The target is a DUF3859 domain-containing protein from Streptomyces, possibly a single domain of it: MEVPIVAAFGGRMWNGMMTREIVLAPNTQVNRPIGSFSVIHVHAPREQAATVRLSVESAGEEARHSLTVGDVFSVQDQRWKFDRIVDLYSPTGDWTVVLARVE

The starting design is a minibinder of 93 residues: NLLPAENEQSPGYAERKERLVDEVKAEFKRKYGKDVKAWTLFMLLNAVLSLKREGVTDDDEIIEIGVEIAKGQANLSAEDAERIVKMILSRLQ

Folding the sequences together gives this model.
Amino acid sequence: MEVPIVAAFGGRMWNGMMTREIVLAPNTQVNRPIGSFSVIHVHAPREQAATVRLSVESAGEEARHSLTVGDVFSVQDQRWKFDRIVDLYSPTGDWTVVLARVE
Amino acid sequence: NLLPAENEQSPGYAERKERLVDEVKAEFKRKYGKDVKAWTLFMLLNAVLSLKREGVTDDDEIIEIGVEIAKGQANLSAEDAERIVKMILSRLQ
């Protein structure tokens, strides 16, 4: 099954970007044909595993997921994984959450 | 209740944000018969919280800024954006 190739990145579309990852920055929404993805909150106290609260809008409906790294969730007929957080403890709050398509 | 000065790492913070957003979504639907996307409400809530944390206390100023954000990023009329920001402010007491 072909996944749409063009990815939105910080609200911009880039031809030829890998469609197997979605990168979510604070206060942004990434829009794909399958759905719209955004992070509601990152809960990351220093002594605990980080939890991401994710919002996905697809087919006119919103679903919310509480995820730790490695957790898998579905969007319609696709499976996606919370792959990693980059710069989780940045003093400027500029973390990014990376979601990866599961094969 | 979600408090403007609350530590974002407080237990239950995400749940309180979600409750506020869900309440505003339901009130807007009830009063005006329209659905607003959850992302739009989270975006406006975060903007309002940021303004309050920066020390903006004048609700009319917060509304004006929120309306401009909503027009630019959420495809909302100025009228609907104002209604929504007022609903958010009323819940942040």
């Amino acid at each position: 099954m072909e996944v749409p190739i063009v990815a939105a990145f910080g609200g911009r579309m880039w031809n030829g970007m890998m469609t197997r990852e979605i990168v979510l920055a604070p206060n942004t929404q990434v829009n794909r044909p399958i759905g719209s993805f955004s992070v509601i909150h990152v809960h990351a106290p220093r002594e605990q595993a980080a939890t991401v609260r994710l919002s996905v809008e697809s087919a006119g409906e919103e679903a919310r997921h509480s995820l730790t790294v490695g957790d898998v969730f579905s969007v319609q007929d696709q499976r996606w994984k919370f792959d990693r957080i980059v710069d989780l403890y940045s003093p400027t709050g500029d973390w990014t959450v990376v979601l990866a398509r599961v094969e | 209740n979600l408090l403007p000065a609350e530590n974002e790492q407080s237990p239950g913070y995400a749940e309180r944000k979600e409750r506020l957003v869900d309440e505003v979504k339901a009130e807007f639907k009830r009063k005006y018969g329209k659905d607003v996307k959850a992302w739009t409400l989270f975006m406006l809530l975060n903007a309002v919280l940021s303004l309050k944390r920066e020390g903006v206390t004048d609700d009319d100023e917060i509304i004006e800024i929120g309306v401009e954000i909503a027009k630019g990023q959420a495809n909302l009329s100025a009228e609907d954006a104002e209604r929504i920001v007022k609903m958010i402010l009323s819940r942040l007491q």

The site lies mostly on the target's strands. The binder's opening loop and helix 1 follow the target from I40 to A44, and the acidic E18 and D22 of that helix meet a basic patch formed by target R53 and R64. Binder helix 2 and the loop before it cover target I40, the acidic E57 and E62, and a loop carrying N27 and Q29. All structures and outcomes here are computed predictions, with no experiment behind them.

## Round 1: E8P

Swapping E8 for proline in the binder's opening loop is predicted to diminish binding relative to the starting design. Both residues hydrogen-bond to target H41 through their backbone, so the contacts do not explain the loss. Proline may restrict the loop's shape unfavorably.

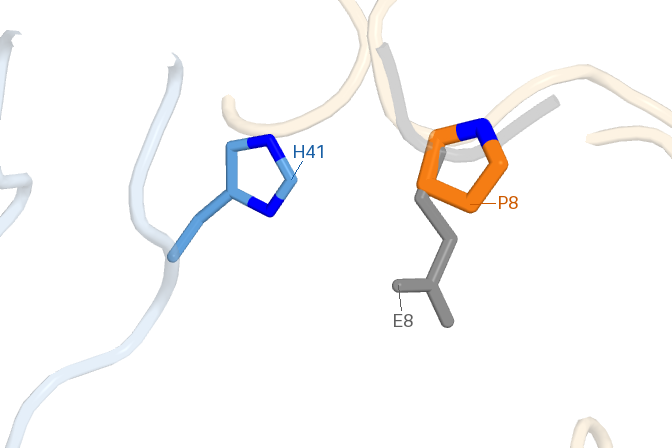
E8P is shown with the old side chain in gray, the new one in orange and target H41 in blue. These views use one predicted model apiece and draw its polar contacts as dashes; only those that persist from model to model count as bonds in the text.

## Round 2: K37M

With K37M, in the loop before helix 2, the design is predicted to bind worse. Lysine rests against target E57, and methionine does too. The swap keeps a long side chain but removes its positive charge, which probably suits this acidic neighbor.

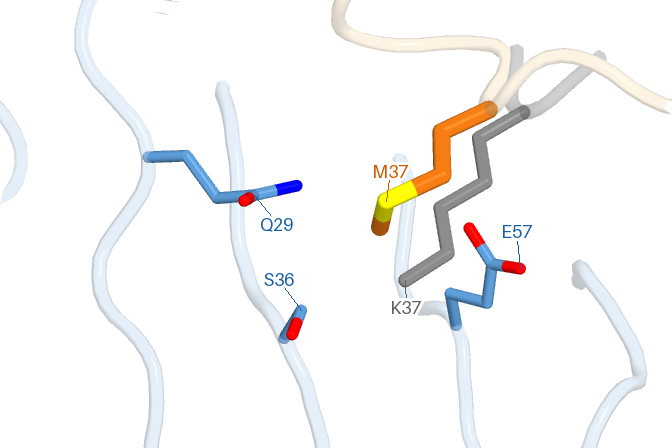
K37M is shown with target Q29, S36 and E57.

## Round 3: Q9N

The opening-loop variant Q9N is expected to be a much weaker binder. Glutamine hydrogen-bonds to target H43 and to the backbone of target V42 and A44. Asparagine keeps the A44 bond and settles against A44 and P45, but it loses V42 and bonds to H43 through its own backbone instead. Being one carbon shorter seems to leave its amide poorly placed.

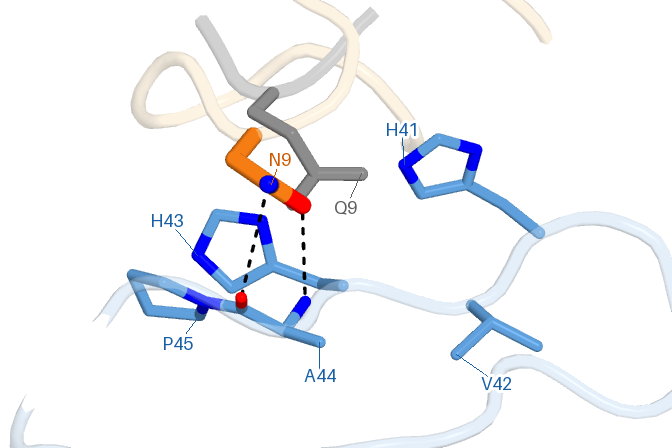
Q9N is shown along the target stretch from H41 to P45.

## Round 4: Y13S

Y13S, in helix 1, is predicted to diminish binding. Serine still touches target H41, as tyrosine does, but binder E8 loses its hydrogen bond to H41 and binder Q9 loses its bond to target A44. The aromatic ring may help hold the neighboring loop in place.

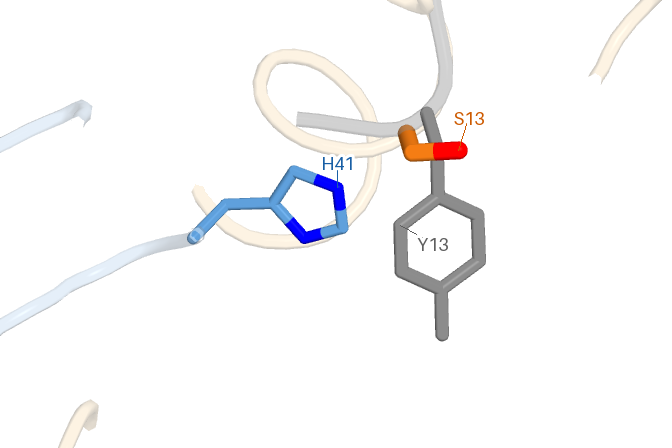
Y13S is shown beside target H41.

## Round 5: E18N

The design carrying E18N in helix 1 is predicted to bind worse. Glutamate lies against target I40 and forms salt bridges with target R53 and R64. With asparagine, the binder adopts a different pose, in which the new residue hydrogen-bonds to target R84. This suggests that the charge pairing helps set where the binder sits.

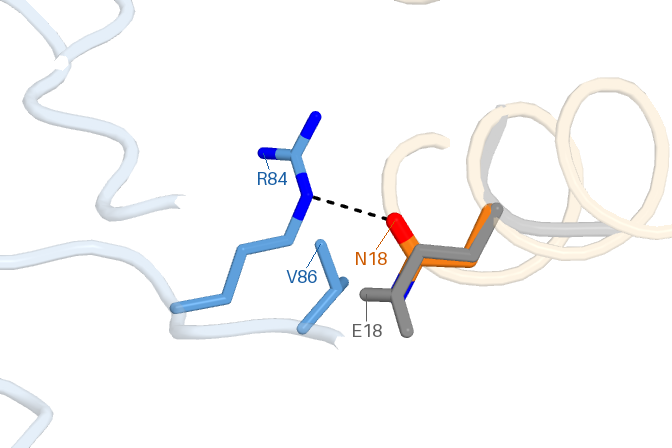
E18N is shown with target R84 and V86, with the old binder laid onto the new pose.

## Round 6: K37N

K37N is expected to make a weaker binder. Where lysine lies against target E57, asparagine only grazes it. Methionine keeps that contact and also loses ground, so the missing positive charge is the likeliest common cause.

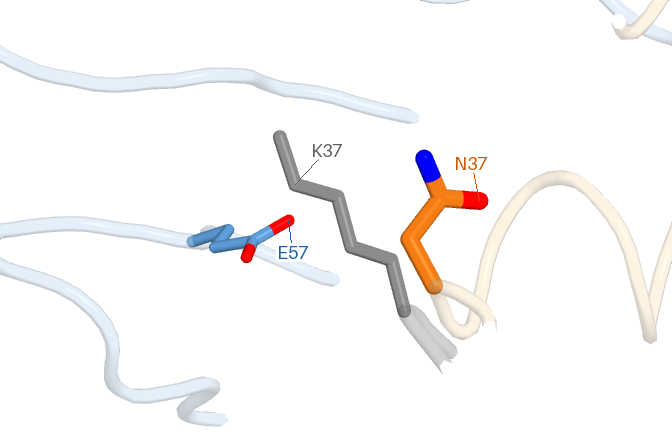
K37N is shown next to target E57.

## Round 7: A38R

A38R, at the start of helix 2, is predicted to diminish binding sharply. Alanine sits against target E62, and an arginine might seem a natural partner for that acid. Yet the variant cannot be placed reliably on the target, so its contacts are unknown. There may simply be no room for so long a side chain.

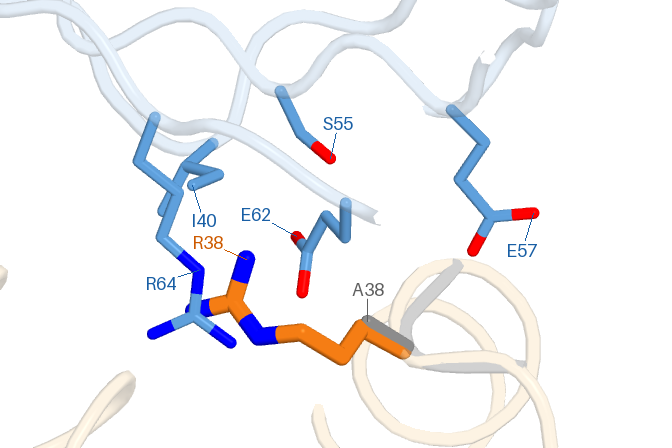
The A38R variant is laid onto the earlier design's pose, near target I40, S55, E57, E62 and R64.

## Round 8: A14L

With A14L in helix 1, the design is predicted to bind worse. Leucine keeps alanine's contact with target H41 and also reaches target R53. However, binder K17 loses its hydrogen bond to the backbone of target I40, and binder E18 fits less closely against target I40 and R64. The added bulk appears to unsettle its neighbors, outweighing the contacts gained.

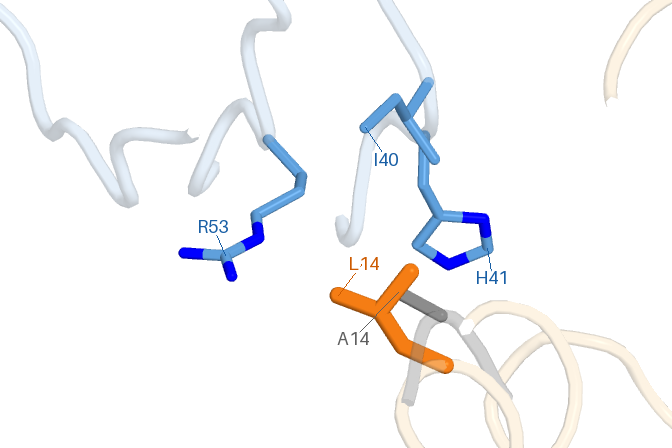
A14L is shown with target I40, H41 and R53.

## Round 9: W39F

W39F, in helix 2, is predicted to boost binding. Tryptophan leans only on target Q29, whereas phenylalanine nestles among target N27, T28, Q29 and S38. The smaller ring probably fits more easily between the target's loop and strand. This variant replaces the starting design as the running best.

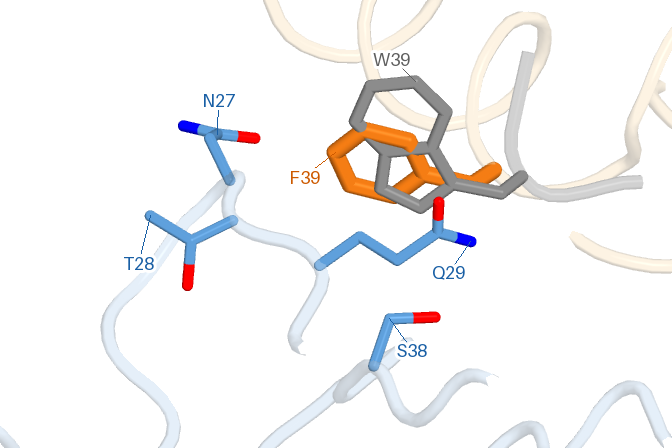
W39F is shown with target N27, T28, Q29 and S38.

## Round 10: A14Q

Adding A14Q to the running best is expected to give a weaker binder. Glutamine touches target H41 just as alanine does, but binder Y13 loses its own contact with that histidine. A polar and a hydrophobic replacement both fall short, which points to small size as alanine's advantage.

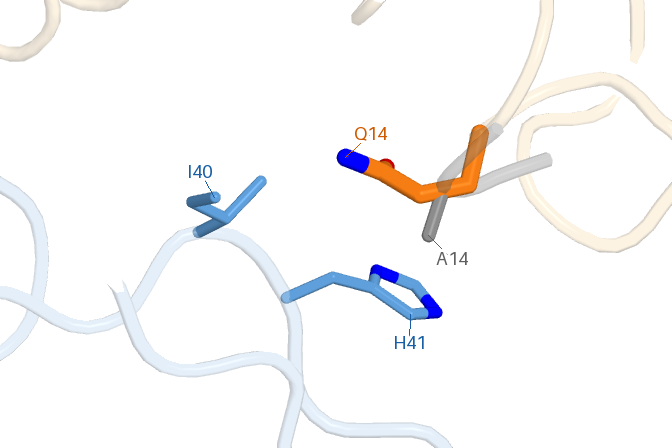
A14Q is shown beside target I40 and H41.

## Round 11: Q9S

The Q9S variant is predicted to bind far worse. Glutamine's side-chain hydrogen bonds to target V42, H43 and A44 disappear, leaving a bond from the binder's backbone to H43. As with asparagine, a shorter polar residue apparently lacks the reach this position needs.

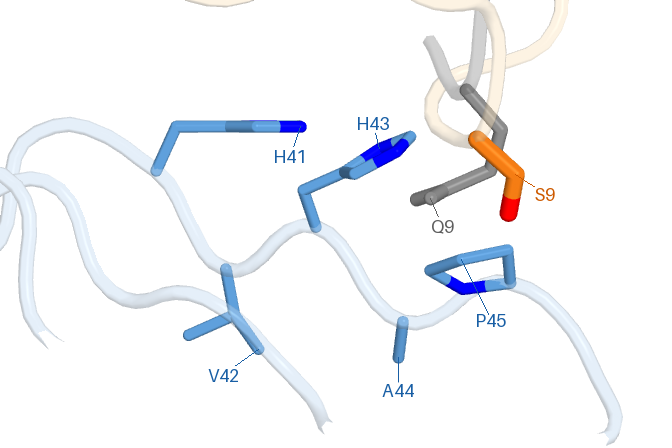
Q9S is shown with target residues H41 to P45.

## Round 12: F39S

With F39S, the design is predicted to bind better than the running best. Serine trades the ring's broad contact for a hydrogen bond to target Q29 and another, from its backbone, to target S38. Elsewhere, binder K17 closes in on target I40 and H41 and hydrogen-bonds to the latter, while binder N46 loses its bond to target N27. Removing the ring may let both helices seat more closely. S39 is carried forward in the new running best.

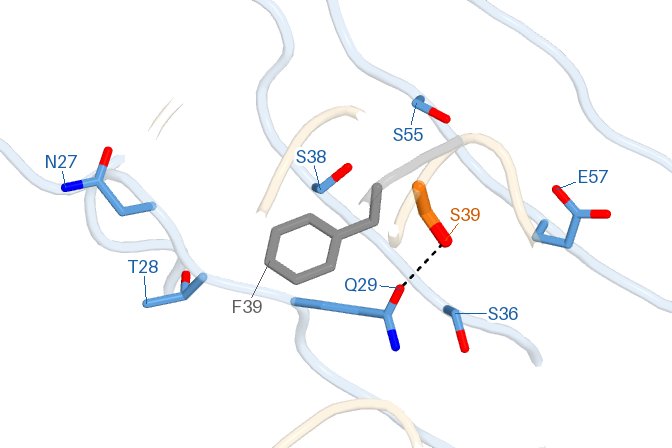
F39S is shown with target N27, T28, Q29, S36, S38, S55 and E57.

## Round 13: K17Y

K17Y, in helix 1, is predicted to diminish binding greatly. Lysine runs along target I40 and H41 and hydrogen-bonds to both, whereas tyrosine merely brushes I40. Binder Q9 and N46 also lose bonds to the target's backbone, at V42 and I40 respectively. A rigid ring probably cannot follow the path of the slender, flexible lysine.

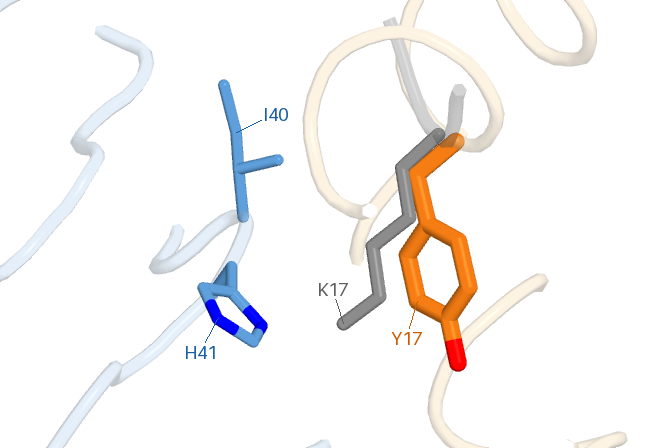
K17Y is shown next to target I40 and H41.

## Round 14: S39H

S39H leaves predicted binding about the same, so the running best keeps serine. Histidine retains the backbone hydrogen bond to target S38 and rests against target Q29, S36 and E57. Binder K37 gains a salt bridge with E57, perhaps offsetting hydrogen bonds lost by binder K37, A38 and T40. Small size is therefore not the whole story at position 39. Serine and histidine share polarity and the S38 bond, which may be what sets them above phenylalanine and tryptophan.

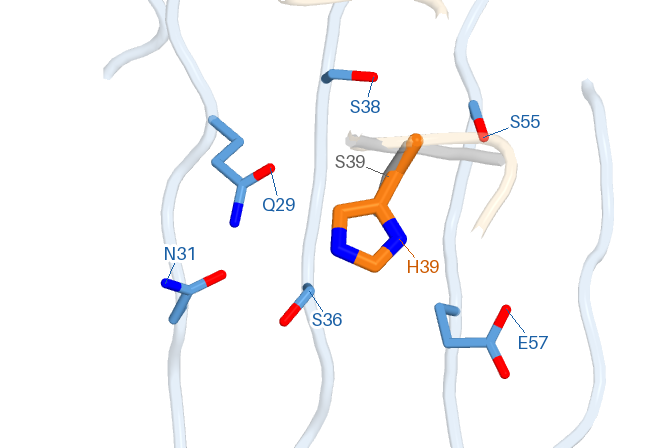
S39H is shown with target Q29, N31, S36, S38, S55 and E57.

## Round 15: F42N

The helix 2 variant F42N is expected to be a much weaker binder. Phenylalanine spans target I40, S55 and R64. Asparagine keeps only I40 of these and adds a hydrogen bond to target S38, while binder S39 loses its own bond there and binder D22 comes near the like-charged target E62. A new polar contact seems a poor substitute for the surface the ring covers.

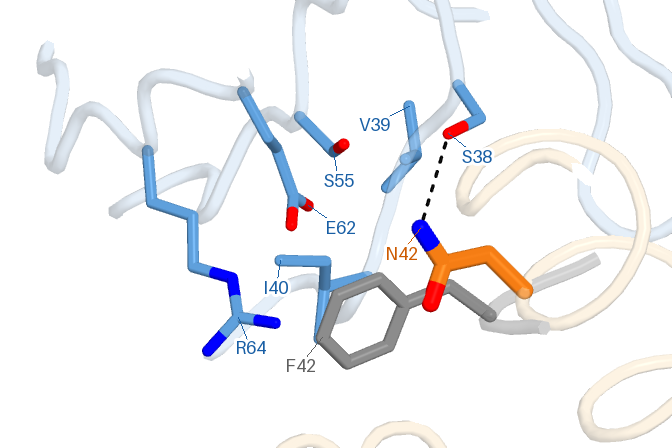
F42N is shown with target S38, V39, I40, S55, E62 and R64.

## Round 16: P4S

With P4S in the opening loop, the design is predicted to bind about as well as the running best, and the swap is not kept. Neither residue makes lasting contact with the target. Binder Q9 loses its hydrogen bond to target V42, which suggests that this bond alone is dispensable.

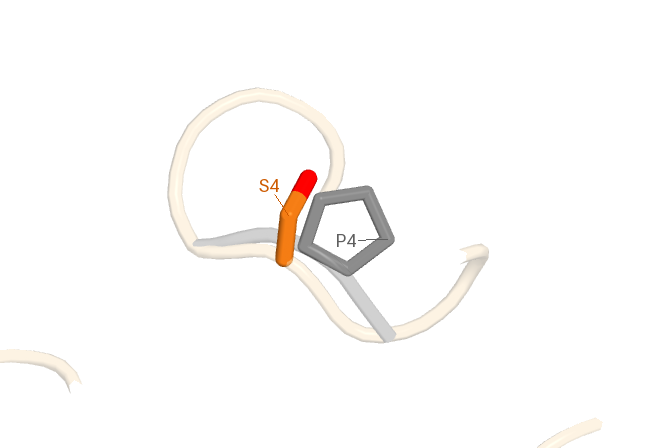
P4S is shown with no target residue close enough to be drawn.

## Round 17: A74L

A74L, in the loop after helix 3, is predicted to diminish binding. Alanine scarcely reaches target Q29, while leucine presses against it. Some contacts are gained elsewhere, but binder Q73 loses its hydrogen bonds with Q29, and binder Q9 its bond to target V42. Leucine may be displacing polar contacts that suit the target's glutamine better.

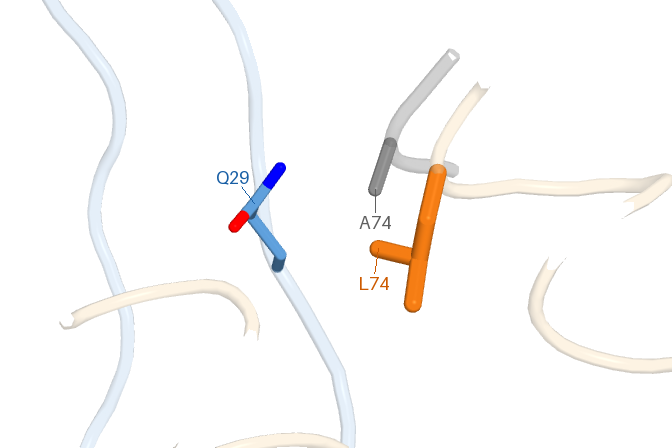
A74L is shown beside target Q29.

## Round 18: Q73D

Q73D, in helix 3, makes little difference to predicted binding, and the running best stands. Aspartate loses glutamine's hydrogen bond to the backbone of target Q29, but the bonds from the binder's own backbone to target Q29 and N31 remain. The side chain therefore seems to matter little here.

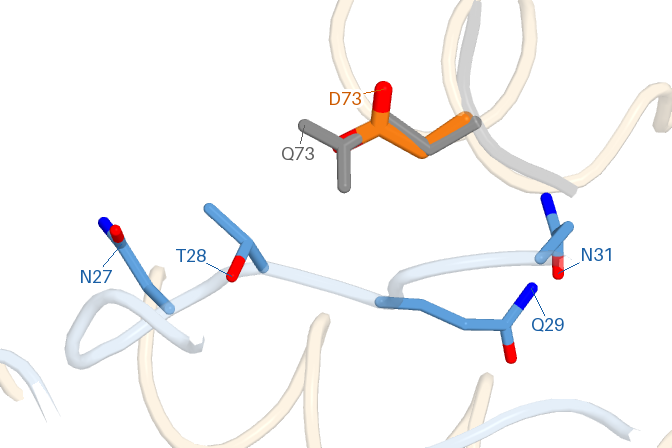
Q73D is shown with target N27, T28, Q29 and N31.

## The resulting design

The overall best differs from the start only by W39S, reached by way of phenylalanine, and is predicted to bind far better, with a confidently modelled interface.

Its sequence is: NLLPAENEQSPGYAERKERLVDEVKAEFKRKYGKDVKASTLFMLLNAVLSLKREGVTDDDEIIEIGVEIAKGQANLSAEDAERIVKMILSRLQ

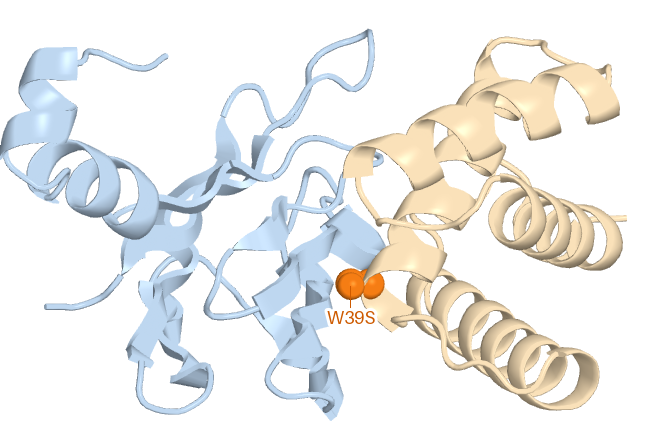
The whole final complex is shown with the target in pale blue, the binder in pale orange and the W39S side chain as orange spheres.

## What this target wants

Along the target stretch from I40 to A44, the predictions favor long, flexible hydrogen-bonding side chains: glutamine at binder position 9 and lysine at 17. Between them, they prefer tyrosine at 13 and a small alanine at 14. They also favor complementary charge, with binder E18 facing target R53 and R64, and binder K37 beside target E57.

On helix 2, the predictions favor alanine at 38, an aromatic ring at 42 to cover target I40, S55 and R64, and a polar serine or histidine at 39, whose backbone can bond to target S38. Binder positions 4 and 73 tolerate the swaps tried.

The largest predicted losses come from shortening binder Q9, removing the ring of F42, and placing tyrosine at 17 or arginine at 38. The predictions also argue against neutralizing binder E18 or K37, and against enlarging A14 or A74, where added bulk comes at the expense of contacts that neighboring residues already make.